# Side-chain swaps in a nanobody against a single-stranded DNA-binding protein

The target was a single-stranded DNA-binding protein from the Terrabacteria group, possibly one domain of it: MAVRGLNKVFLIGNLGADPEMRYTPSGRAVTTFRLAVSRTWKDPNTGEQQQDTQWFRVVAWAQLAEICNRYLSRGRQVFVEGRLQTRSWEGQDGTRRYVTEVVAQDVVLLGAAPAVAEELPAIDLGVPPEEGLEEEEELPF

The starting binder was a 115-residue nanobody: QVQLQESGGGLVQAGGSLRLSCAASGSPVSENIVTWYRQAPGKQREWVATMLRSGMILYASSVEGRFTLSRDNAKNTVYLQMNSLKPEDTAVYYCNLLRDVRMYWGQGTQVTVSS

The two are predicted to dock like this:
Amino acid sequence: MAVRGLNKVFLIGNLGADPEMRYTPSGRAVTTFRLAVSRTWKDPNTGEQQQDTQWFRVVAWAQLAEICNRYLSRGRQVFVEGRLQTRSWEGQDGTRRYVTEVVAQDVVLLGAAPAVAEELPAIDLGVPPEEGLEEEEELPF
Amino acid sequence: QVQLQESGGGLVQAGGSLRLSCAASGSPVSENIVTWYRQAPGKQREWVATMLRSGMILYASSVEGRFTLSRDNAKNTVYLQMNSLKPEDTAVYYCNLLRDVRMYWGQGTQVTVSS
């Protein structure tokens, strides 16, 4: 019996550094960046303002990767809609390592845009390689 | 199965206008990031415009102010209105949809701008 769940994340935060874009061996663009999401509250005992910052690794693919790489930069505020994905690998010491990333499905560029420093990188127009695992994970509507 | 059908290309004199259409089936355009690219013979593919799912639209500097990207959710169709066309706009124009990590391409439509 197939069971379907909900995997959705919404973040508003600021980039800690410029995004980094690469291409996979199959030629797909991928951009990663770290997003700082802060919350602030008043300490009930002291009355002092407190702040906690959580960092999220965001991964964007394909055309979204290109847009993120072109328009985001350190300090830029962005809204990210995505899903969580945990991946693992075996480290050189033999231990299983894990990272949880937000796979971005959409973004909204917030605040004033910094000056655009680069054009969008050229991308081969060929049919993108199929990545069956990710296609199998997409939920139908 | 997602399919894209581009149309609206053709031959036009410089200064003229064309409206390209990208009709989608199998996925709502409102749930996709929509991008137009173009490629002239012997040149690398060039990004033209992107509409994010929120409706935010971004244009390449070479076309900003002249091209307008829009979407009609009821017809499941995306439009690229191209005004004040220049010979440098001559290219095959491609529509692309991205939903999550899956992308879909149209076959392209030729736009030729004569001087």
């Amino acid at each position: 019996m197939a069971v379907r769940g909900l995997n959705k994340v919404f973040l508003i935060g600021n980039l800690g550094a410029d995004p980094e874009m690469r291409y996979t061996p199959s030629g797909r663009a991928v951009t990663t960046f770290r997003l700082a999401v802060s919350r602030t509250w008043k300490d009930p005992n002291t009355g002092e303002q407190q702040q906690d910052t959580q960092w999220f690794r965001v991964v964007a693919w394909a055309q979204l990767a290109e847009i993120c790489n072109r328009y985001l930069s350190r300090g830029r505020q962005v809204f990210v809609e995505g899903r969580l994905q945990t991946r693992s690998w075996e480290g050189q010491d033999g231990t299983r390592r894990y990272v949880t990333e937000v796979v971005a499905q959409d973004v909204v560029l917030l605040g004033a845009a910094p000056a655009v420093a680069e054009e969008l990188p050229a991308i081969d127009l060929g049919v993108p390689p199929e990545e069956g695992l990710e296609e199998e994970e997409e939920l139908p509507f | 199965q997602v399919q894209l059908q581009e149309s609206g290309g053709g031959l036009v004199q410089a200064g003229g206008s064309l409206r390209l259409s990208c009709a989608a089936s199998g996925s709502p355009v409102s749930e996709n990031i929509v991008t137009w690219y173009r490629q002239a013979p012997g040149k690398q593919r060039e990004w033209v415009a992107t509409m994010l799912r929120s409706g935010m639209i971004l244009y390449a500097s070479s076309v900003e102010g002249r091209f307008t990207l829009s979407r009609d959710n009821a017809k499941n169709t995306v439009y690229l209105q191209m005004n004040s066309l220049k010979p440098e706009d001559t290219a095959v124009y491609y529509c692309n949809l991205l939903r999550d990590v899956r992308m879909y391409w149209g076959q392209g439509t030729q736009v030729t701008v004569s001087s």

The site on the target took in a helical stretch from Q63 to Y71, strand residues including W61, E81, R83 and Q105 to L109, and the acidic tail around E135. Each variant was built on the current lead, the best design so far, and compared with it. Residues are numbered sequentially along each chain, not by an antibody scheme. Every structure and binding outcome was predicted, and none was measured.

## L98M

The binder's L98, in CDR3, rested against target A62. With methionine there, the binder was predicted to grip far more loosely than the current lead, still the starting design. No reliable binding arrangement emerged, and the contacts did not explain so large a response to a mild swap.

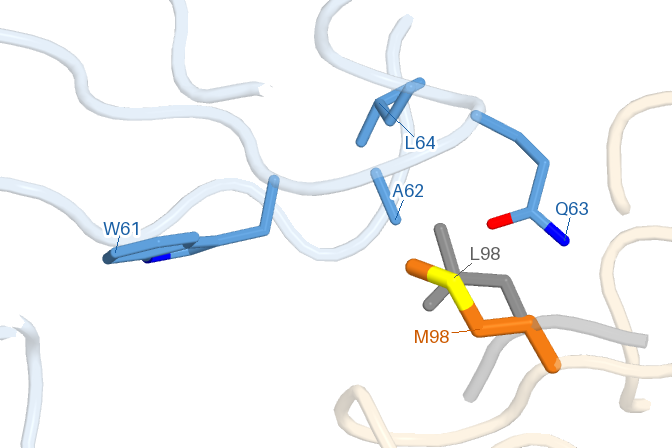
L98M beside target W61, A62, Q63 and L64, with the old side chain gray, the new one orange and the target's residues blue. Here and below, any dashes link polar atoms that lie close in one sampled model; the description keeps to bonds found in a majority of the models.

## M56A

In the binder's CDR2, M56 lay against target V108 and L109. The alanine variant greatly underperformed the current lead in prediction and could not be placed with confidence. A lone methyl group probably could not cover this hydrophobic pair.

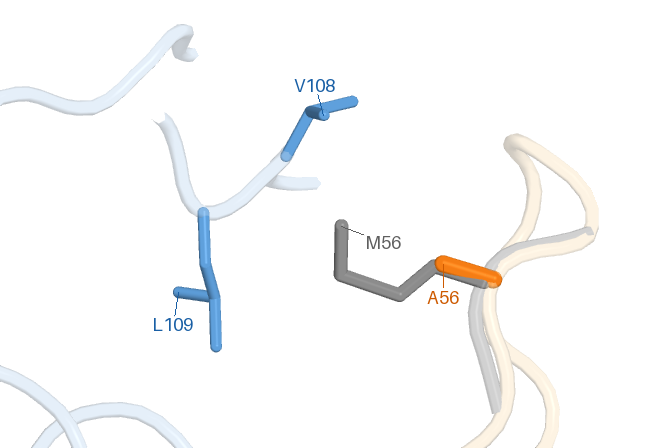
M56A, overlaid on the lead's pose, beside target V108 and L109.

## L98M + V101I

The binder's L98 touched target A62, while its V101 packed against target W61 and hydrogen-bonded through the backbone to target R28. After both swaps, the modelled interface was plausibly much less stable, with no dependable pose. L98M had already done as poorly alone, so isoleucine's own effect remained unclear.

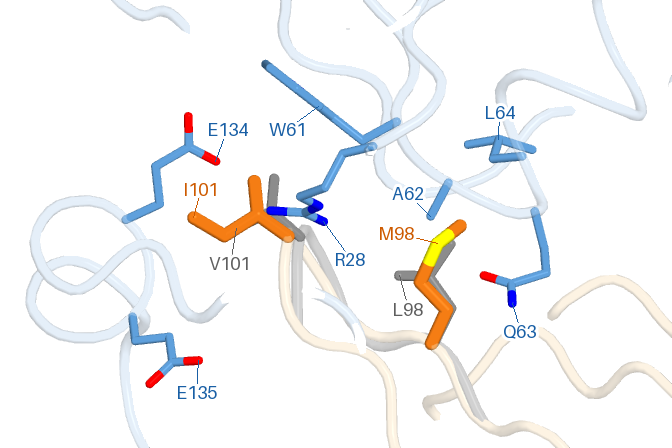
L98M + V101I, overlaid on the lead's pose, near target R28, W61 and A62.

## E31M + M56Y

The binder's E31, in CDR1, had no lasting target contact, whereas its M56 covered target V108 and L109. With methionine and tyrosine in their places, the predicted grip was looser than the current lead's, and the docking was uncertain. A rigid ring may have fitted the patch less well than a flexible chain, but the two swaps were not separated.

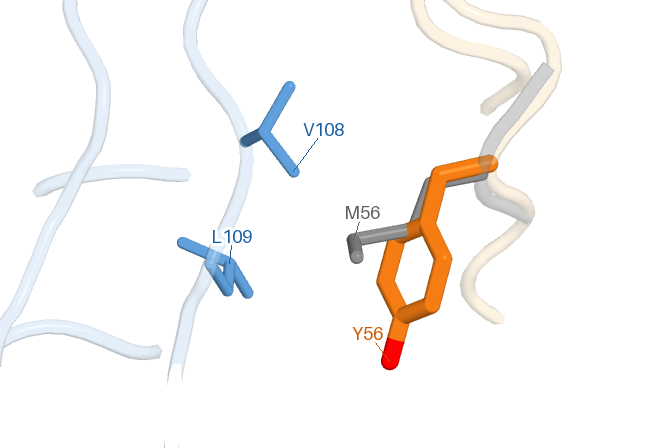
M56Y, overlaid on the lead's pose, beside target V108 and L109.

## V101F

The binder's V101 sat against target W61, with a backbone hydrogen bond to target R28. The phenylalanine variant was computed to fall far short of the current lead. Its position on the target was unresolved, but the ring may have been too large for the space beside W61.

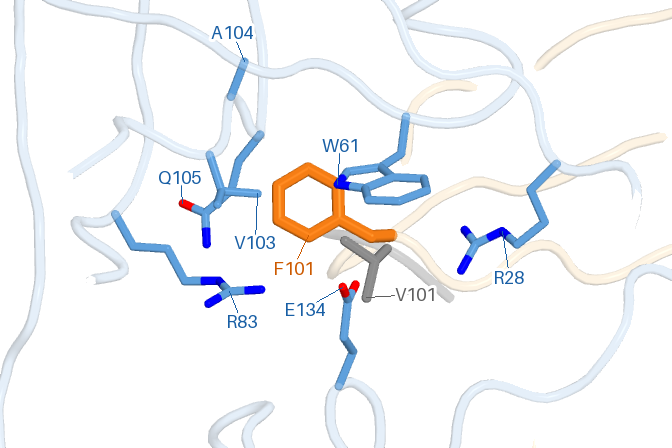
V101F, overlaid on the lead's pose, near target R28, W61 and R83.

## D100L

In CDR3, the binder's D100 formed a salt bridge with target R83 and packed against both R83 and Q105. Leucine left the predicted interface plausibly much less stable, and no trustworthy complex was obtained. The likely cost was the loss of the negative charge that had paired with the arginine.

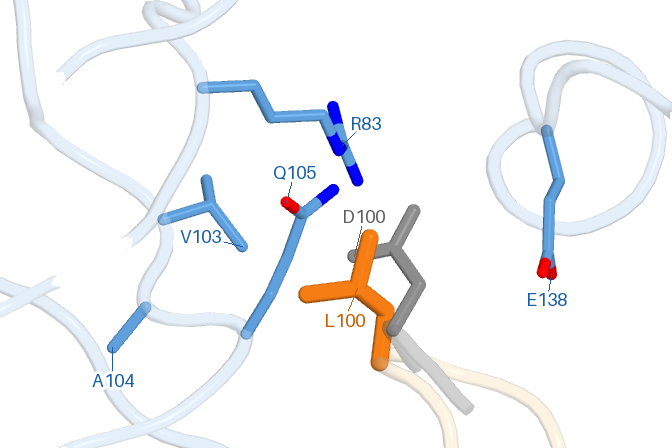
D100L, overlaid on the lead's pose, near target R83 and Q105.

## M56W

Tryptophan replaced the binder's M56, the partner of target V108 and L109. This variant was expected to hold the target far more loosely than the current lead, and it lacked a well-defined pose. With smaller and larger replacements both faring poorly, the patch appeared to suit methionine's intermediate size and flexibility.

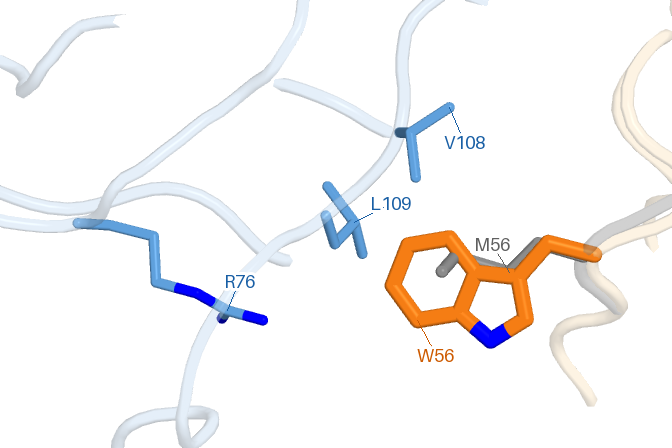
M56W, overlaid on the lead's pose, near target R76, V108 and L109.

## L52F

The binder's L52, in CDR2, packed against target V107. In the prediction, the binder bearing phenylalanine underperformed the current lead. No new contacts could be assigned reliably. The position stayed hydrophobic, so the difficulty was probably the ring's size or flat shape.

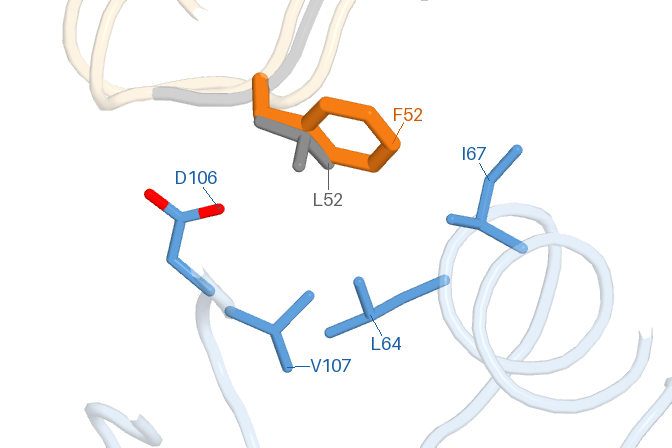
L52F, overlaid on the lead's pose, near target L64, I67 and V107.

## T35N + L52Y

The binder's T35, in CDR1, touched target Q63, and its L52 touched target V107. With asparagine and tyrosine substituted, the computed interface was plausibly far less stable, and the binder's placement was uncertain. This agreed with a poor fit for rings at position 52, although T35N may also have contributed.

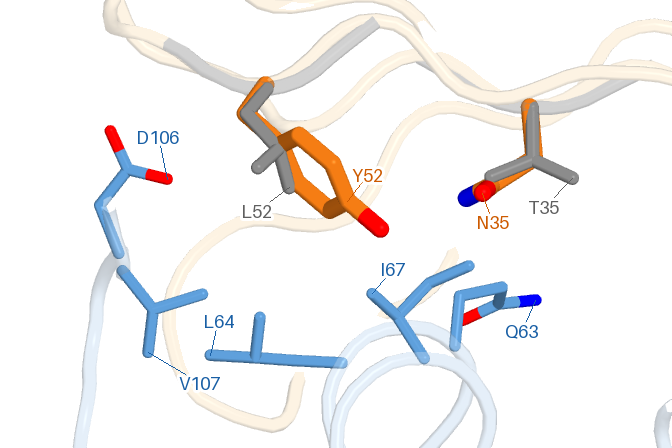
T35N + L52Y, overlaid on the lead's pose, near target Q63 and V107.

## S54T

The binder's S54, in CDR2, made a backbone hydrogen bond with target D106. Once it became threonine, the predicted grip was much looser than the current lead's, with no convincing binding mode. Threonine's extra methyl group may have disturbed the loop, though the contacts could not establish this.

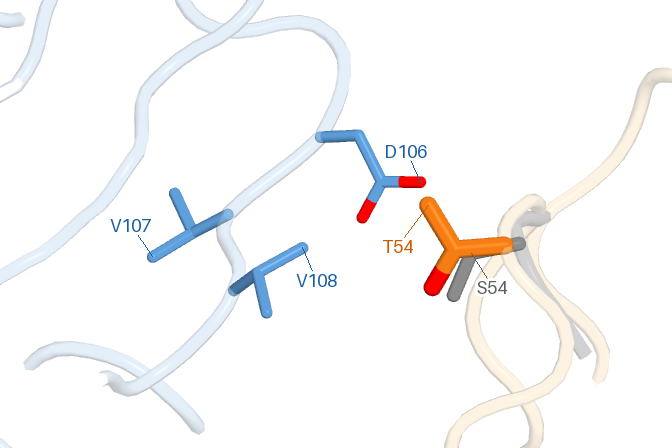
S54T beside target D106, V107 and V108.

## L98Y

Tyrosine took the place of the binder's L98, which lay on target A62. The variant was predicted to perform far below the current lead and gave no reliable pose. A bulky, rigid ring may have been hard to accommodate at the start of the target helix.

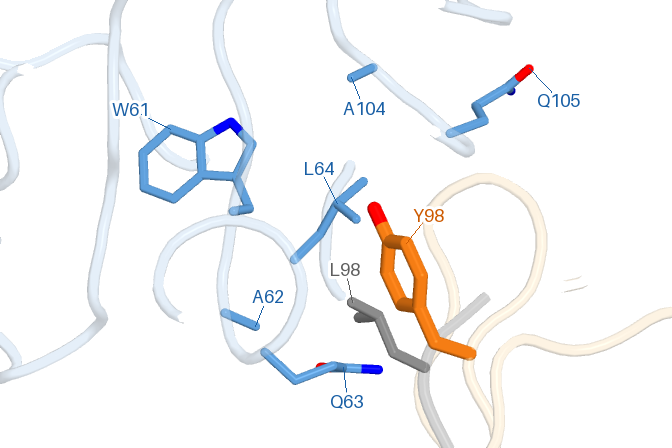
L98Y near target W61, A62, Q63 and L64.

## R53H

In CDR2, the binder's R53 formed a salt bridge with target E81 and met target D106 through packing and a backbone hydrogen bond, while lying near the like charge of target K8. With histidine, the modelled interface was plausibly much less stable, and its geometry was unresolved. Shorter and mostly uncharged, histidine probably could not maintain the link to E81.

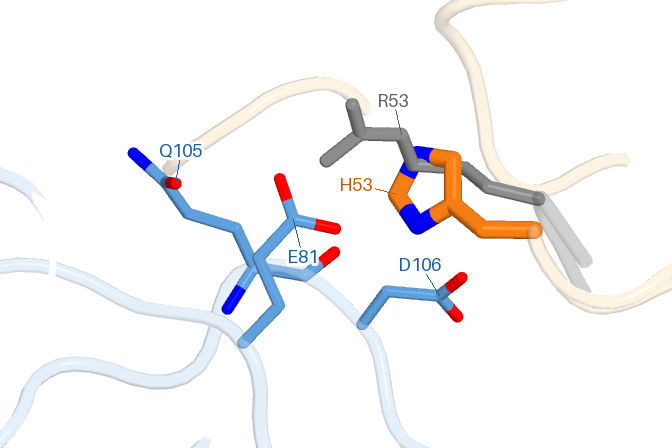
R53H, overlaid on the lead's pose, near target E81, Q105 and D106.

## L58F + L98M

The binder's L58, in CDR2, lay against target I67, Y71 and L109, and its L98 against target A62. With both swaps made, the binder was predicted to grip far more tightly than the current lead, which it replaced.

F58 kept the same three partners, and M98 now reached target W61 as well as A62. Elsewhere, the binder's Y37 lost its hydrogen bond to target E66, and its N96 stopped packing against target Q63. The phenyl ring may have filled the hydrophobic patch more completely. Since L98M alone had fared poorly, L58F evidently mattered, but it was never tried alone and the gain may have needed both swaps.

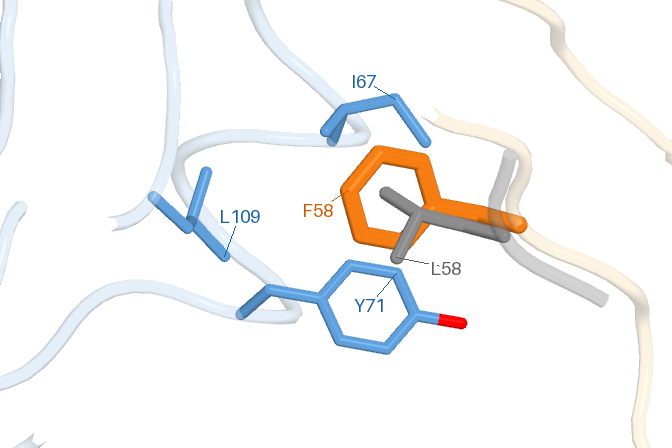
L58F beside target I67, Y71 and L109.

## T35Y + M98I

In the new lead, the binder's T35 touched target Q63, and its M98 touched target W61 and A62. The variant bearing tyrosine and isoleucine greatly underperformed that lead in prediction and could not be docked reliably. Tyrosine may have crowded Q63, or the branched isoleucine may have lacked methionine's reach.

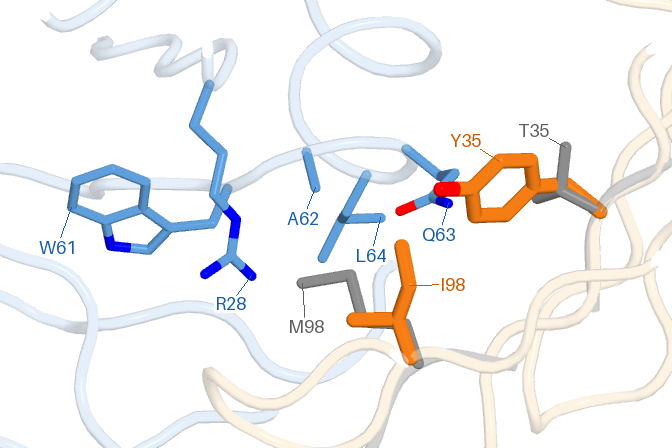
T35Y + M98I, overlaid on the lead's pose, near target W61, A62 and Q63.

## M103G

The binder's M103, in CDR3, only grazed target R28, A62 and Q63 in the current lead. After the swap to glycine, the predicted interface was plausibly more stable, and this variant became the lead. G103 made no persistent target contact, and the binder's D100 stopped packing against target R83 while keeping the salt bridge. The contacts did not explain the gain, though removing a marginal side chain may have let CDR3 settle more easily.

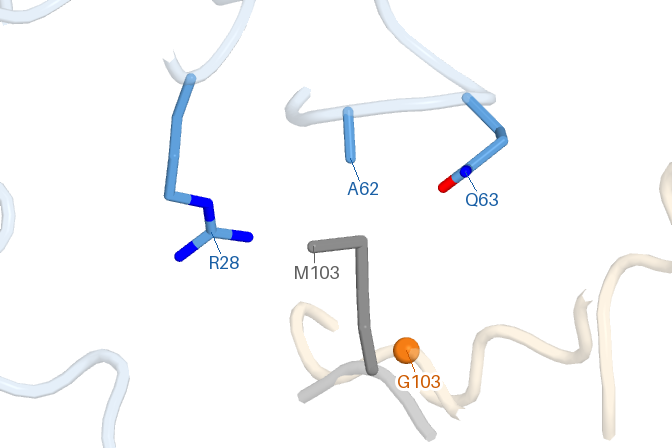
M103G near target R28, A62 and Q63.

## F58L + V101G

The binder's F58 covered target I67, Y71 and L109, while its V101 packed against target W61 and hydrogen-bonded to target R28. With leucine restored and the valine reduced to glycine, the expected grip was far looser than the current lead's.

The binder adopted a different pose. Its L58 now touched target I12, and its G101 made backbone hydrogen bonds with target Q105 and D106. Trimming two hydrophobic anchors probably released the earlier arrangement, although their separate effects were unknown.

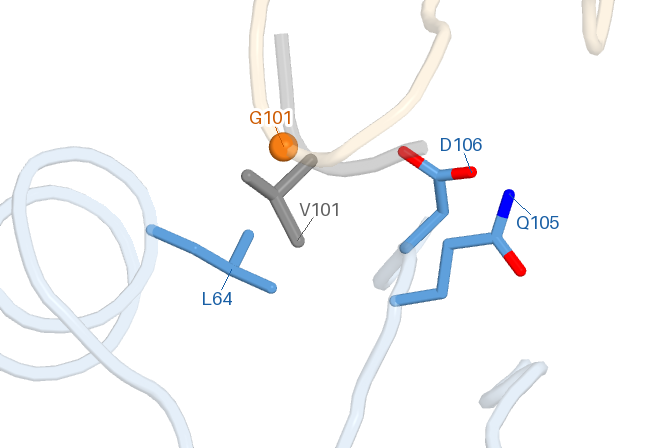
V101G near target L64, Q105 and D106, with the old binder laid onto the new pose.

## L52F + R53H

The binder's L52 met target V107, and its R53 engaged target E81 and D106. The double variant was predicted to underperform the current lead by a wide margin, and no credible pose emerged. Each swap had been unfavorable alone in the starting design, and the same problems of shape and charge probably persisted.

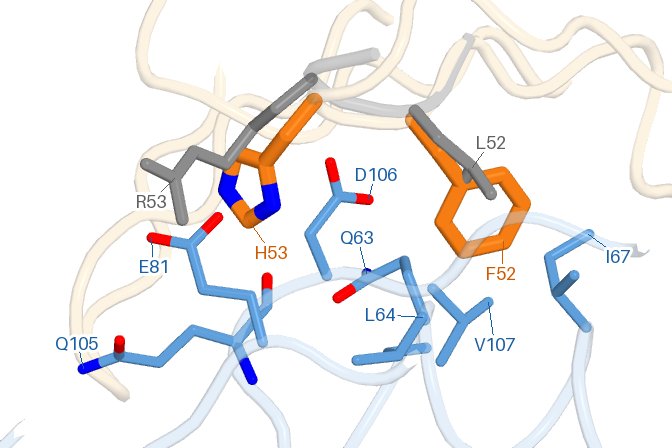
L52F + R53H, overlaid on the lead's pose, near target E81, D106 and V107.

## What the target wants from a binder

The best design carried L58F + L98M + M103G: QVQLQESGGGLVQAGGSLRLSCAASGSPVSENIVTWYRQAPGKQREWVATMLRSGMIFYASSVEGRFTLSRDNAKNTVYLQMNSLKPEDTAVYYCNLMRDVRGYWGQGTQVTVSS

It was predicted to bind far better than the starting design, and its modelled interface was moderately confident.

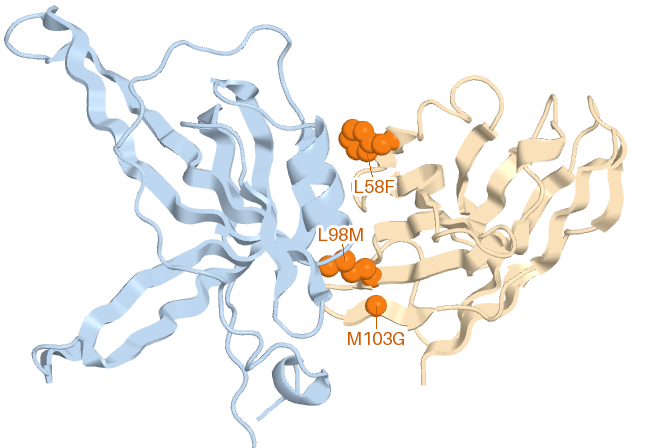
The whole final complex, with the target pale blue, the binder pale orange and the side chains that differ from the start as orange spheres.

The predictions favored hydrophobic side chains matched closely to each patch. In the binder's CDR2, these were leucine at 52 for target V107, methionine at 56 for target V108 and L109, and phenylalanine at 58 for target I67, Y71 and L109. In CDR3, valine at 101 and methionine at 98 met target W61, the methionine being favorable only in designs that also carried F58. Neighboring position 103 did better with no side chain.

Polar pairings surrounded this packing. The predictions favored the binder's R53 opposite target E81, its D100 opposite target R83 and its small S54 beside target D106. The binder's Y37 and N96 also hydrogen-bonded to target Q63, and its R102 paired with target E135, though none of these three was varied.

The predictions disfavored removing the charge at binder position 53 or 100, shrinking 56, branching 54, or placing aromatic rings at 52, 56, 98 or 101. Position 58 was the only one where an added ring accompanied a predicted gain.